Interface replacements in an antibody Fv against ribosomal protein uL29

The starting antibody Fv covered the N-terminal tail of large ribosomal subunit protein uL29 and the adjoining helical surface, where hydrophobic side chains lay among many acidic ones. All structures and outcomes here were computed, and none was confirmed by experiment.

Target sequence: MTVLHVQEIRDMTPAEREAELDDLKTELLNARAVQAAGGAPENPGRIKELRKAIARIKTIQGEEGDLQENE

Starting Fv: VH: EVQLVQSGAEVKKPGESLKISCKGSGYNFIGSYIGWVRQMPGKGLEWMGIIYPDDSDTRYSPSFQGQVTISADKSISTAYLQWSSLKASDTAMYYCARLKYLPRTRSFAIWGQGTMVTVSS VL: DIQMTQSPSTLSASVGDRVTITCRASQSIYDALAWYQQRPGKAPKLLIYKASKLQSGVPSRFSGSGSGTEFTLTISSLQPDDFATYYCQHFDDDSFRITFGQGTKVEIK

Predicted complex (target, then binder):
Amino acid sequence: MTVLHVQEIRDMTPAEREAELDDLKTELLNARAVQAAGGAPENPGRIKELRKAIARIKTIQGEEGDLQENE
Amino acid sequence: EVQLVQSGAEVKKPGESLKISCKGSGYNFIGSYIGWVRQMPGKGLEWMGIIYPDDSDTRYSPSFQGQVTISADKSISTAYLQWSSLKASDTAMYYCARLKYLPRTRSFAIWGQGTMVTVSS
Amino acid sequence: DIQMTQSPSTLSASVGDRVTITCRASQSIYDALAWYQQRPGKAPKLLIYKASKLQSGVPSRFSGSGSGTEFTLTISSLQPDDFATYYCQHFDDDSFRITFGQGTKVEIK
């Protein structure tokens, strides 16, 4: 999926952003496992798009102050 | 509070034009897709199309491509559904809804109250 | 396009019954499925997203399960407000298209 807008990420709560991040990390892990086994991903370039989405969410989490250290 | 408020019911004749509205409040209107959904009397939900108000990126269901126009005026947080020439078969309830990204899918999280459009001779 | 088929089309039930509604996708959609409730004369309301996640404010008697091609919505103990029509929905991020199931009407027995 190539369209997850920055404004959509900002509209999430901190808990929603963390859940989305976990889901995308899981999807990335699965896509890499398929690729390592010699399979073709269903969506060419999906791994790159997953990495971009993960990076955007992490950036927004930092900007919004989602988690305090040592809670 | 997040709300979508639609324009009032319409009674029209075949061949007339119509533009109905959906005004969003309580959230970042331009940063969410707005969709339109038709429900013919006694029937199910049919997706018509979506628009991203920030850049007017508009996507239509194949069944509605060329049949309606979806637009938005982001300065007043309003989306529109428009017909140039109504048919009796356009008689239906029309909902707008905010399409929200909810991990691995998009779902209509907030709905307008609906606009009843009646087209009859 | 991915097609969503619900079953049954109509069911009759009594208050307190356990109700199960099924939605089948024509190809795998993983867990990318939502459920909606529409009471007579009202706008639809989101109940479940991502196959099993309960939307905020939705009573816990509603639950969703499934992945791939087969999905279920369960009402553990039917209440008077639950007599309504239920729809499943998928968003296809490849075609950017939205598909609803045809609906399941839950009627009083």
């Amino acid at each position: 999926m190539t369209v997850l807008h920055v404004q959509e990420i900002r509209d999430m709560t901190p808990a929603e952003r963390e859940a989305e991040l976990d889901d995308l990390k899981t999807e990335l892990l699965n896509a890499r496992a398929v690729q390592a086994a010699g399979g073709a991903p269903e969506n060419p370039g999906r791994i790159k798009e997953l990495r971009k989405a993960i990076a955007r969410i992490k950036t927004i989490q930092g900007e919004e102050g989602d988690l305090q250290e040592n809670e | 509070e997040v709300q979508l408020v639609q324009s009032g019911a319409e009674v029209k004749k075949p061949g007339e034009s119509l533009k109905i509205s959906c005004k969003g409040s309580g959230y970042n209107f331009i940063g969410s897709y707005i969709g339109w959904v038709r429900q013919m009397p006694g029937k199910g939900l049919e997706w018509m199309g979506i628009i991203y108000p920030d850049d007017s990126d508009t996507r239509y269901s194949p069944s509605f491509q060329g049949q309606v126009t979806i637009s938005a005026d982001k300065s007043i947080s309003t989306a529109y559904l428009q017909w140039s020439s109504l048919k009796a078969s356009d008689t239906a309830m029309y909902y707008c809804a905010r399409l929200k990204y909810l991990p691995r899918t998009r779902s209509f999280a907030i709905w307008g109250q609906g606009t009843m459009v009646t087209v009859s001779s | 396009d991915i097609q969503m088929t619900q079953s049954p089309s109509t069911l009759s039930a009594s208050v307190g019954d356990r109700v199960t509604i099924t939605c089948r996708a024509s190809q795998s959609i993983y867990d990318a499925l939502a459920w909606y409730q529409q009471r007579p004369g009202k706008a639809p309301k989101l109940l479940i997203y991502k196959a099993s996640k309960l939307q905020s404010g939705v009573p816990s008697r509603f639950s969703g399960s499934g992945s791939g091609t087969e999905f279920t919505l369960t009402i553990s103990s039917l209440q008077p407000d639950d007599f309504a029509t239920y729809y499943c929905q998928h968003f296809d991020d490849d075609s950017f298209r939205i598909t609803f199931g045809q609906g399941t009407k839950v009627e009083i027995k």

H: and L: mark the binder's heavy and light chains, and unprefixed residues belong to the target. Numbering is sequential along each chain and follows no antibody scheme. Each variant was made from the baseline, the best design up to that point.

Predicted affinity following H:Gly31Leu and H:Arg106Lys turned out lower. In CDR-H3, H:Arg106 had formed a salt bridge with Glu8 and a hydrogen bond to the Val3 backbone, while H:Gly31 in CDR-H1 had grazed Gln7, Glu8 and Asp11. The variant could not be placed reliably. Lysine kept the charge, so its different geometry or crowding by the leucine may have been responsible.

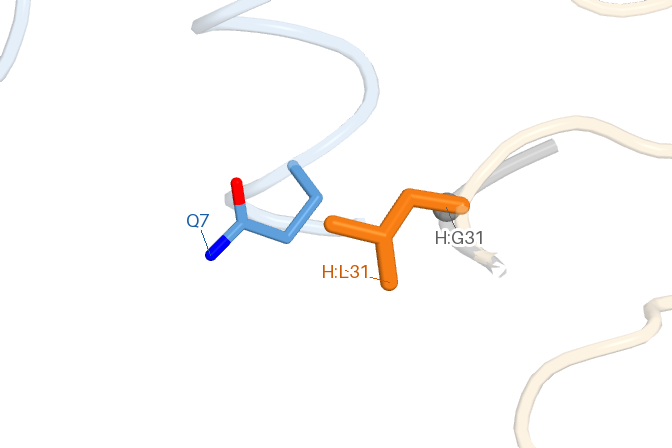
H:Gly31Leu beside Gln7, with the old residue in gray, the new one in orange and the target's residues in blue. The close-ups each come from a single predicted structure, whose polar contacts are dashed; a bond that most other predictions lack is treated as absent in the text.

When H:Asn28Lys, H:Gly31Ile, H:Tyr52Gly and H:Arg106Gly were introduced, modelled binding weakened. H:Asn28 had hydrogen-bonded to Gln7, and H:Tyr52 in CDR-H2 had rested against His5. No dependable pose emerged, but the glycines removed side chains that had held His5, Val3 and Glu8, a plausible cost.

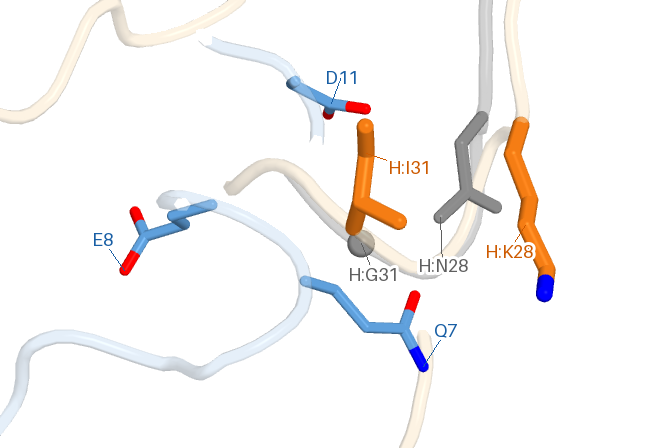
H:Gly31Ile and H:Asn28Lys near Gln7, Glu8 and Asp11, overlaid on the baseline pose.

Combining H:Arg106Leu, L:Phe91Tyr, L:Asp93Ser and L:Asp94Asn reduced the expected affinity. Of the CDR-L3 residues replaced, only L:Asp93 had made steady contact, against Met1. The new arrangement was uncertain, although a leucine side chain could offer neither of the arginine's polar interactions.

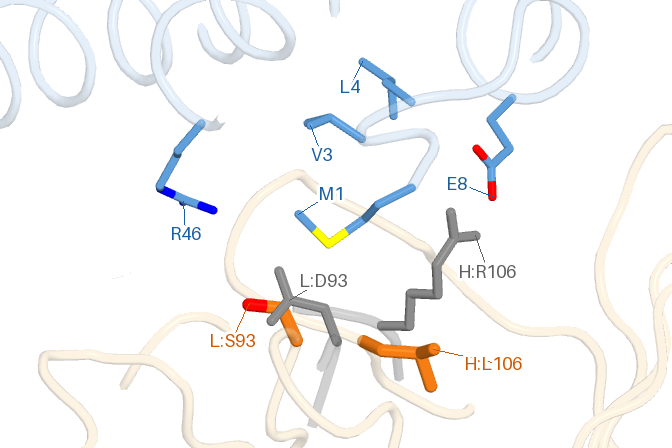
L:Asp93Ser and H:Arg106Leu with Met1, Val3, Glu8 and Arg46.

The variant with H:Arg106Gly and L:Tyr30Ser was predicted to engage the target less strongly than the baseline. L:Tyr30 in CDR-L1 had only brushed Glu42, so losing the arginine's hold on Val3 and Glu8 seemed the likelier cause, though there was no trustworthy pose to check.

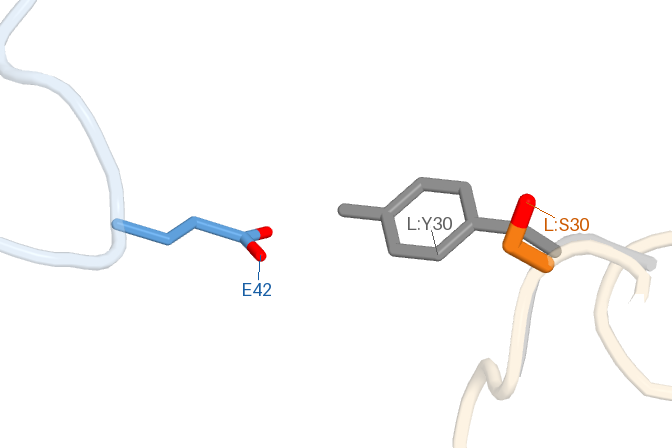
L:Tyr30Ser near Glu42, overlaid on the baseline pose.

With H:Ile30Leu, H:Tyr33Phe, H:Tyr52Arg and H:Arg106Ile on the binder, computed binding went down. Both tyrosines had lain against His5, and H:Tyr33 had also hydrogen-bonded to it. The complex was poorly defined, and any cost at His5 could not be separated from that of losing the Glu8 salt bridge.

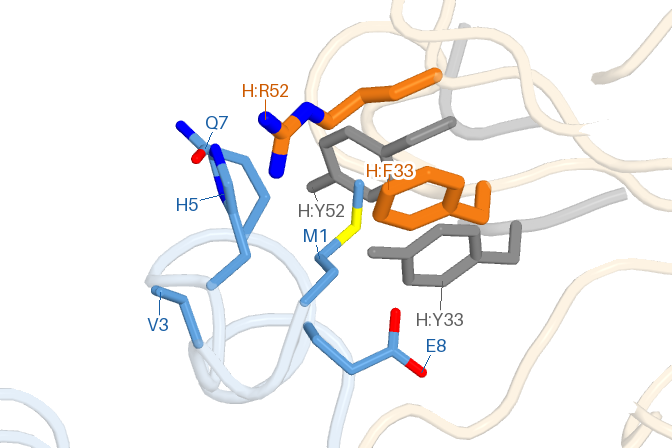
H:Tyr33Phe and H:Tyr52Arg around His5, Gln7 and Glu8.

For H:Arg106Leu with L:Asp93Gln, the predicted consequence for complex formation was a loss. The original residues had touched Met1, Val3 and Glu8, and the variant had no settled position. An aliphatic side chain again looked a poor partner for Glu8, though it was not tested alone.

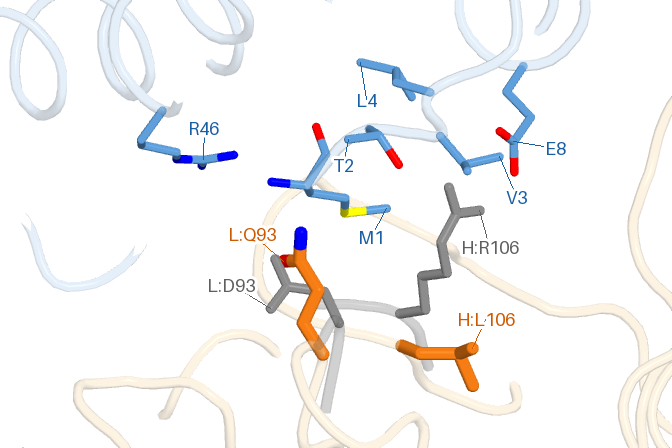
H:Arg106Leu and L:Asp93Gln near Met1, Val3 and Glu8, overlaid on the baseline pose.

Predicted affinity after H:Pro103Gly and L:Phe96Leu came out higher, and both replacements were carried forward. The proline in CDR-H3 had packed against Glu20, which the glycine scarcely reached, and the leucine in CDR-L3 gave up the phenylalanine's contact with Val3. These reduced contacts did not explain the gain. Glycine may have let the loop settle more comfortably.

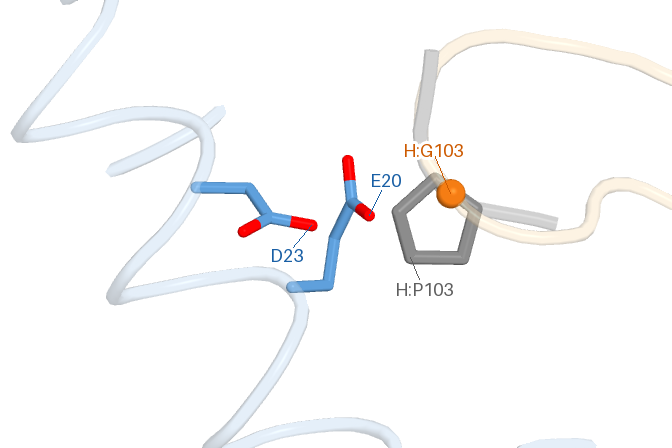
H:Pro103Gly beside Glu20 and Asp23.

When H:Tyr33Phe, H:Tyr52Pro, L:Asp93Gly and L:Asp94Asn entered this new baseline, modelled binding weakened. H:Phe33 lay against His5 and Glu8 but lacked the hydrogen bond to His5. H:Pro52 lost the tyrosine's packing against both, although neighbouring H:Pro53 now met His5. The light chain also lost hydrogen bonds from L:Asp93 to Thr2 and from L:Asp94 to the Met1 backbone. The new packing apparently did not compensate.

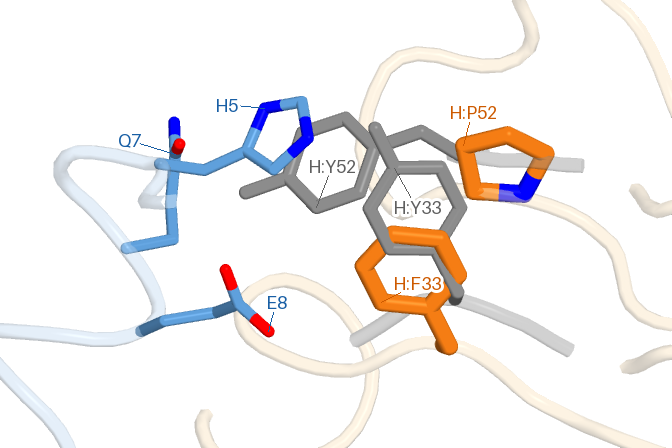
H:Tyr33Phe and H:Tyr52Pro with His5, Gln7 and Glu8.

Pairing H:Arg104Gly with H:Arg106Tyr lowered the expected affinity. H:Arg104 had packed against Glu27 and formed a salt bridge with it, while lying near the like-charged Arg46. No reliable pose resulted. In this setting, giving up the bridges to Glu27 and Glu8 probably outweighed any relief from repulsion.

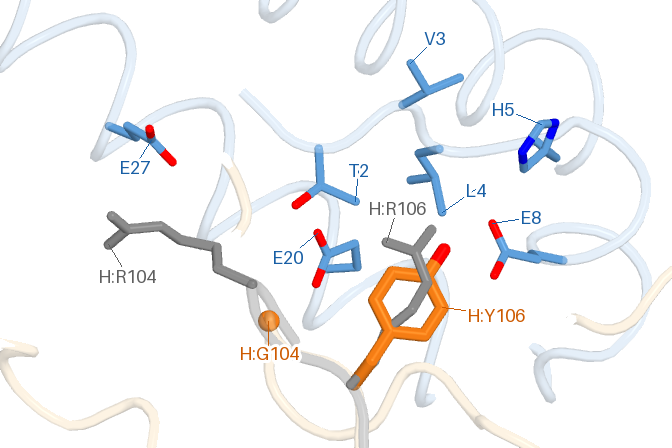
H:Arg106Tyr and H:Arg104Gly near Val3, Glu8, Glu20 and Glu27, overlaid on the baseline pose.

The variant with H:Arg104Glu and L:Asp93Trp was predicted to engage the target far less strongly than the baseline. Its placement was uncertain, but glutamate would have faced Glu27 with the same charge, and a bulky indole replaced the aspartate that had hydrogen-bonded to Thr2.

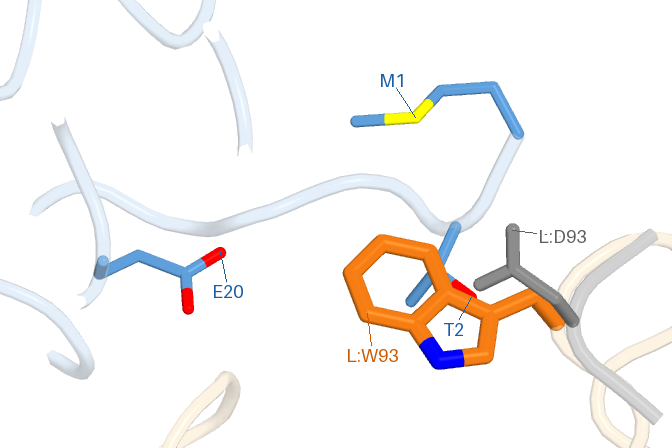
L:Asp93Trp with Met1, Thr2 and Glu20, overlaid on the baseline pose.

With H:Asp57Glu and H:Tyr101Phe, computed binding was about flat, and the baseline was kept. The CDR-H3 ring still packed against Leu4, Met12 and Glu20 but lost its hydrogen bond to Glu20. In CDR-H2, H:Glu57 just reached His5, where aspartate had made no steady contact. Gains elsewhere, including a salt bridge from H:Lys100 to Glu16, may have balanced the missing hydroxyl.

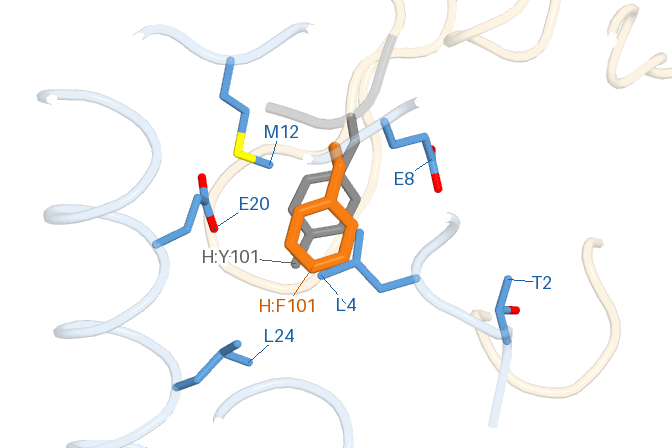
H:Tyr101Phe among Leu4, Met12, Glu20 and Leu24.

For H:Arg104Gly, H:Arg106Tyr, L:Asp93Asn and L:Leu96Lys together, the predicted result was a gain in binding, and all four entered the baseline. H:Tyr106 packed against Met1, Val3 and Glu8 and hydrogen-bonded to Glu8 and the Leu4 backbone. The H:Gly104 backbone bonded to Glu20 and Arg46. L:Asn93 lay against Arg46 instead of Thr2, and L:Lys96, unlike the leucine, reached Met1 and Val3 and formed a salt bridge with Glu49. The bridge from H:Arg98 to Asp11 was lost.

The same heavy-chain pair had been unfavorable alone, so the light-chain pair made the difference. The new link to Glu49 may have supported an arrangement that suited the tyrosine, but the two light-chain replacements were not separated.

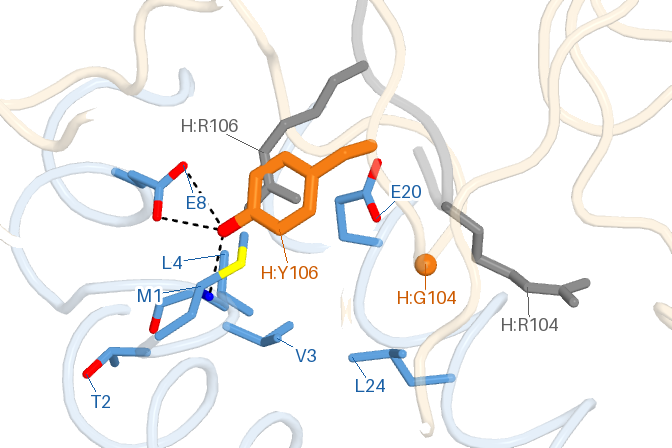
H:Arg106Tyr and H:Arg104Gly with Met1, Val3, Leu4, Glu8 and Glu20.

Predicted affinity following H:Arg59Lys and H:Tyr101Thr turned out far lower. H:Arg59 in CDR-H2 had only skimmed Met1, whereas H:Tyr101 had sat against Val3, Leu4 and Glu20. The variant gave no dependable structure, but threonine was probably too short to fill the ring's place.

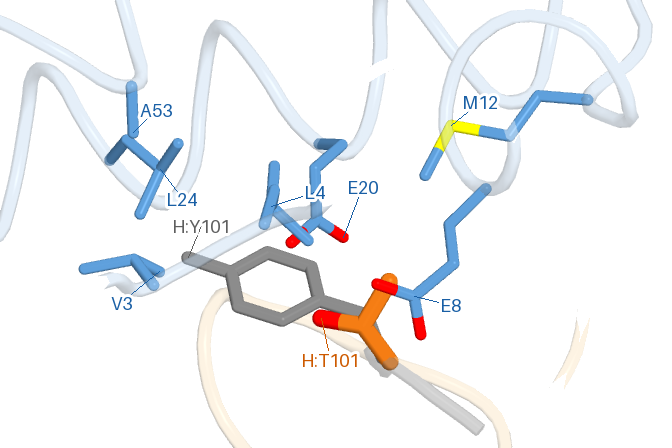
H:Tyr101Thr among Val3, Leu4, Met12 and Glu20.

When H:Tyr101Leu and H:Gly104Leu were introduced, modelled binding weakened sharply. The ring's packing and the glycine's backbone bonds to Glu20 and Arg46 were both at stake, and no clear pose remained. Leucine may have been a poor match for a flat ring, may have crowded the loop at H:104, or both.

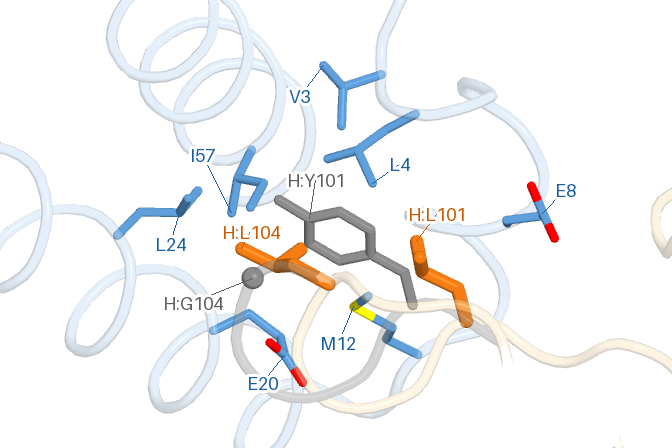
H:Tyr101Leu and H:Gly104Leu near Leu4, Met12, Glu20 and Leu24.

Applying H:Asp57Glu and H:Tyr101Phe to the current baseline improved the expected affinity, and both were kept. H:Phe101 retained Val3, Leu4 and Glu20 and added Met12 and Leu24, a largely hydrophobic setting suited to a ring without a hydroxyl. Where aspartate had hardly reached the tail, the longer H:Glu57 packed against Met1 and hydrogen-bonded to its backbone. H:Gly104 lost its bond to Arg46, and L:Tyr30 its packing against Glu27 and Asn30. This pair had earlier been neutral, so its benefit apparently depended on the remodelled CDR-H3 and CDR-L3.

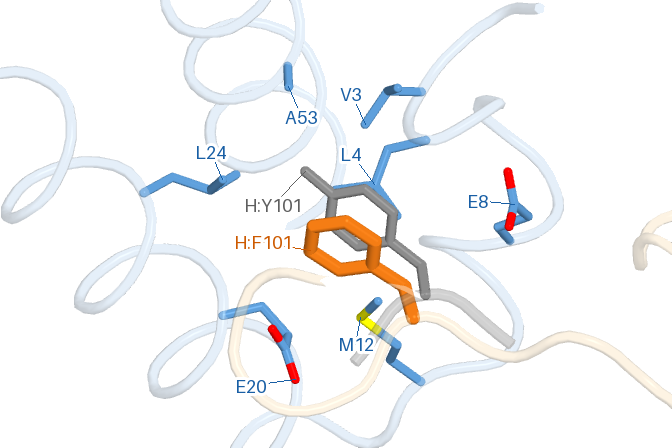
H:Tyr101Phe with Val3, Leu4, Met12, Glu20 and Leu24.

The variant with H:Glu57Val and H:Phe101Asn was predicted to engage the target much less strongly than the baseline. It could not be positioned with confidence. Valine's side chain could not hydrogen-bond to Met1, and small, polar asparagine seemed ill suited to Leu4, Met12 and Leu24.

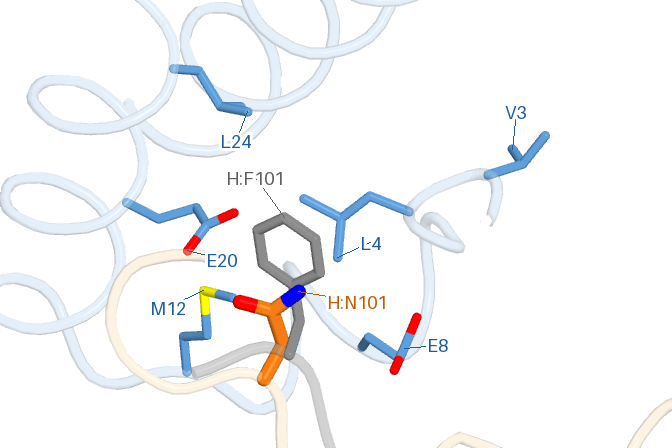
H:Phe101Asn among Val3, Leu4, Met12 and Leu24.

With H:Phe101Arg and L:Lys96Phe, computed binding went down steeply. H:Arg101 kept Leu4 and Met12 and formed a salt bridge with Glu20, but lost Val3 and Leu24. L:Phe96 lay along Met1, Thr2 and Val3 without the lysine's bridge to Glu49. H:Gly103 also lost its backbone bond to Glu20, and H:Tyr106 its packing against Met1 and Val3. Exchanging ring and charge between these sites seemed to disturb the neighbouring contacts too.

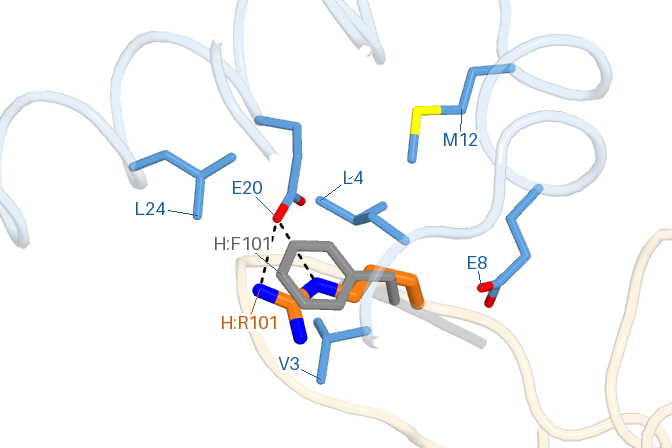
H:Phe101Arg near Leu4, Met12, Glu20 and Leu24.

For H:Asn28Thr, H:Tyr52Ser, H:Tyr106Lys and L:Lys96Val, the predicted consequence was a large loss of binding. H:Thr28 still engaged Gln7 and Asp11, but H:Ser52 gave up the packing against His5 and Glu8. H:Lys106 held Val3 and formed a salt bridge with Glu8, yet lost Met1 and the Leu4 backbone. L:Val96 touched Met1 but could not pair with Glu49. Hydrogen bonds from H:Tyr33 to His5 and H:Glu57 to Met1 also disappeared, suggesting a looser hold along the whole tail.

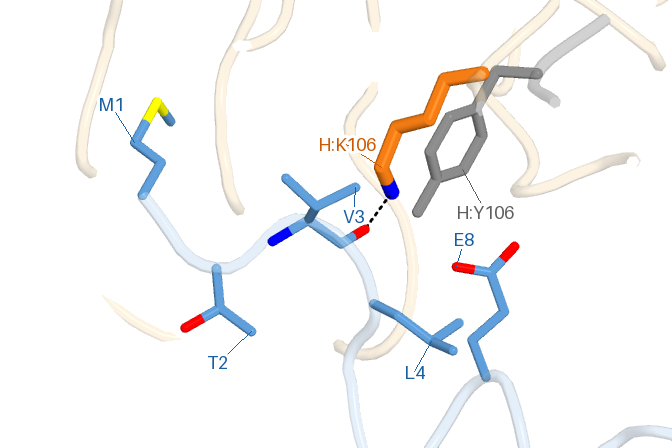
H:Tyr106Lys with Met1, Val3, Leu4 and Glu8.

The best design overall carried H:Asp57Glu, H:Tyr101Phe, H:Pro103Gly, H:Arg104Gly, H:Arg106Tyr, L:Asp93Asn and L:Phe96Lys. It was predicted to bind far better than the starting Fv, with moderate confidence in its modelled interface.

Final Fv: VH: EVQLVQSGAEVKKPGESLKISCKGSGYNFIGSYIGWVRQMPGKGLEWMGIIYPDDSETRYSPSFQGQVTISADKSISTAYLQWSSLKASDTAMYYCARLKFLGGTYSFAIWGQGTMVTVSS VL: DIQMTQSPSTLSASVGDRVTITCRASQSIYDALAWYQQRPGKAPKLLIYKASKLQSGVPSRFSGSGSGTEFTLTISSLQPDDFATYYCQHFDNDSKRITFGQGTKVEIK

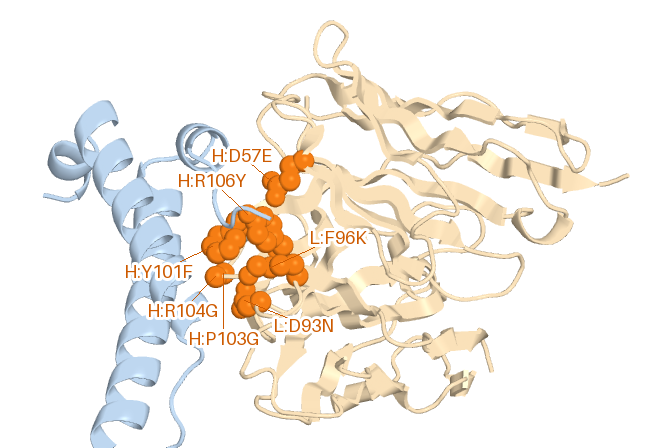
The final complex, with the target in pale blue, the binder in pale orange and the side chains that differ from the start as orange spheres.

The predictions favored a binder that enclosed the target's N-terminal tail with aromatic rings and hydrogen bonds, although each position's role was inferred from grouped replacements. H:101 did best with a ring, finally phenylalanine, against Val3, Leu4, Met12 and Leu24. H:106 called for a side chain able to bond to both Glu8 and the tail backbone, either arginine or, alongside L:Asn93 and L:Lys96, tyrosine. H:Tyr33 and H:Tyr52 held His5, H:Glu57 held Met1, and glycines at H:103 and H:104 offered their backbones to Glu20. L:Lys50 and L:Lys96 paired with Asp23 and Glu49, while neutral L:Asn93 met Arg46.

The predictions disfavored variants with a non-aromatic residue at H:101, glycine, lysine or an aliphatic residue at H:106, glutamate or leucine at H:104, or no tyrosine at H:52. Despite the acidic surface, positive charge alone was a poor guide, and the same replacements fared differently once the surrounding loops had changed.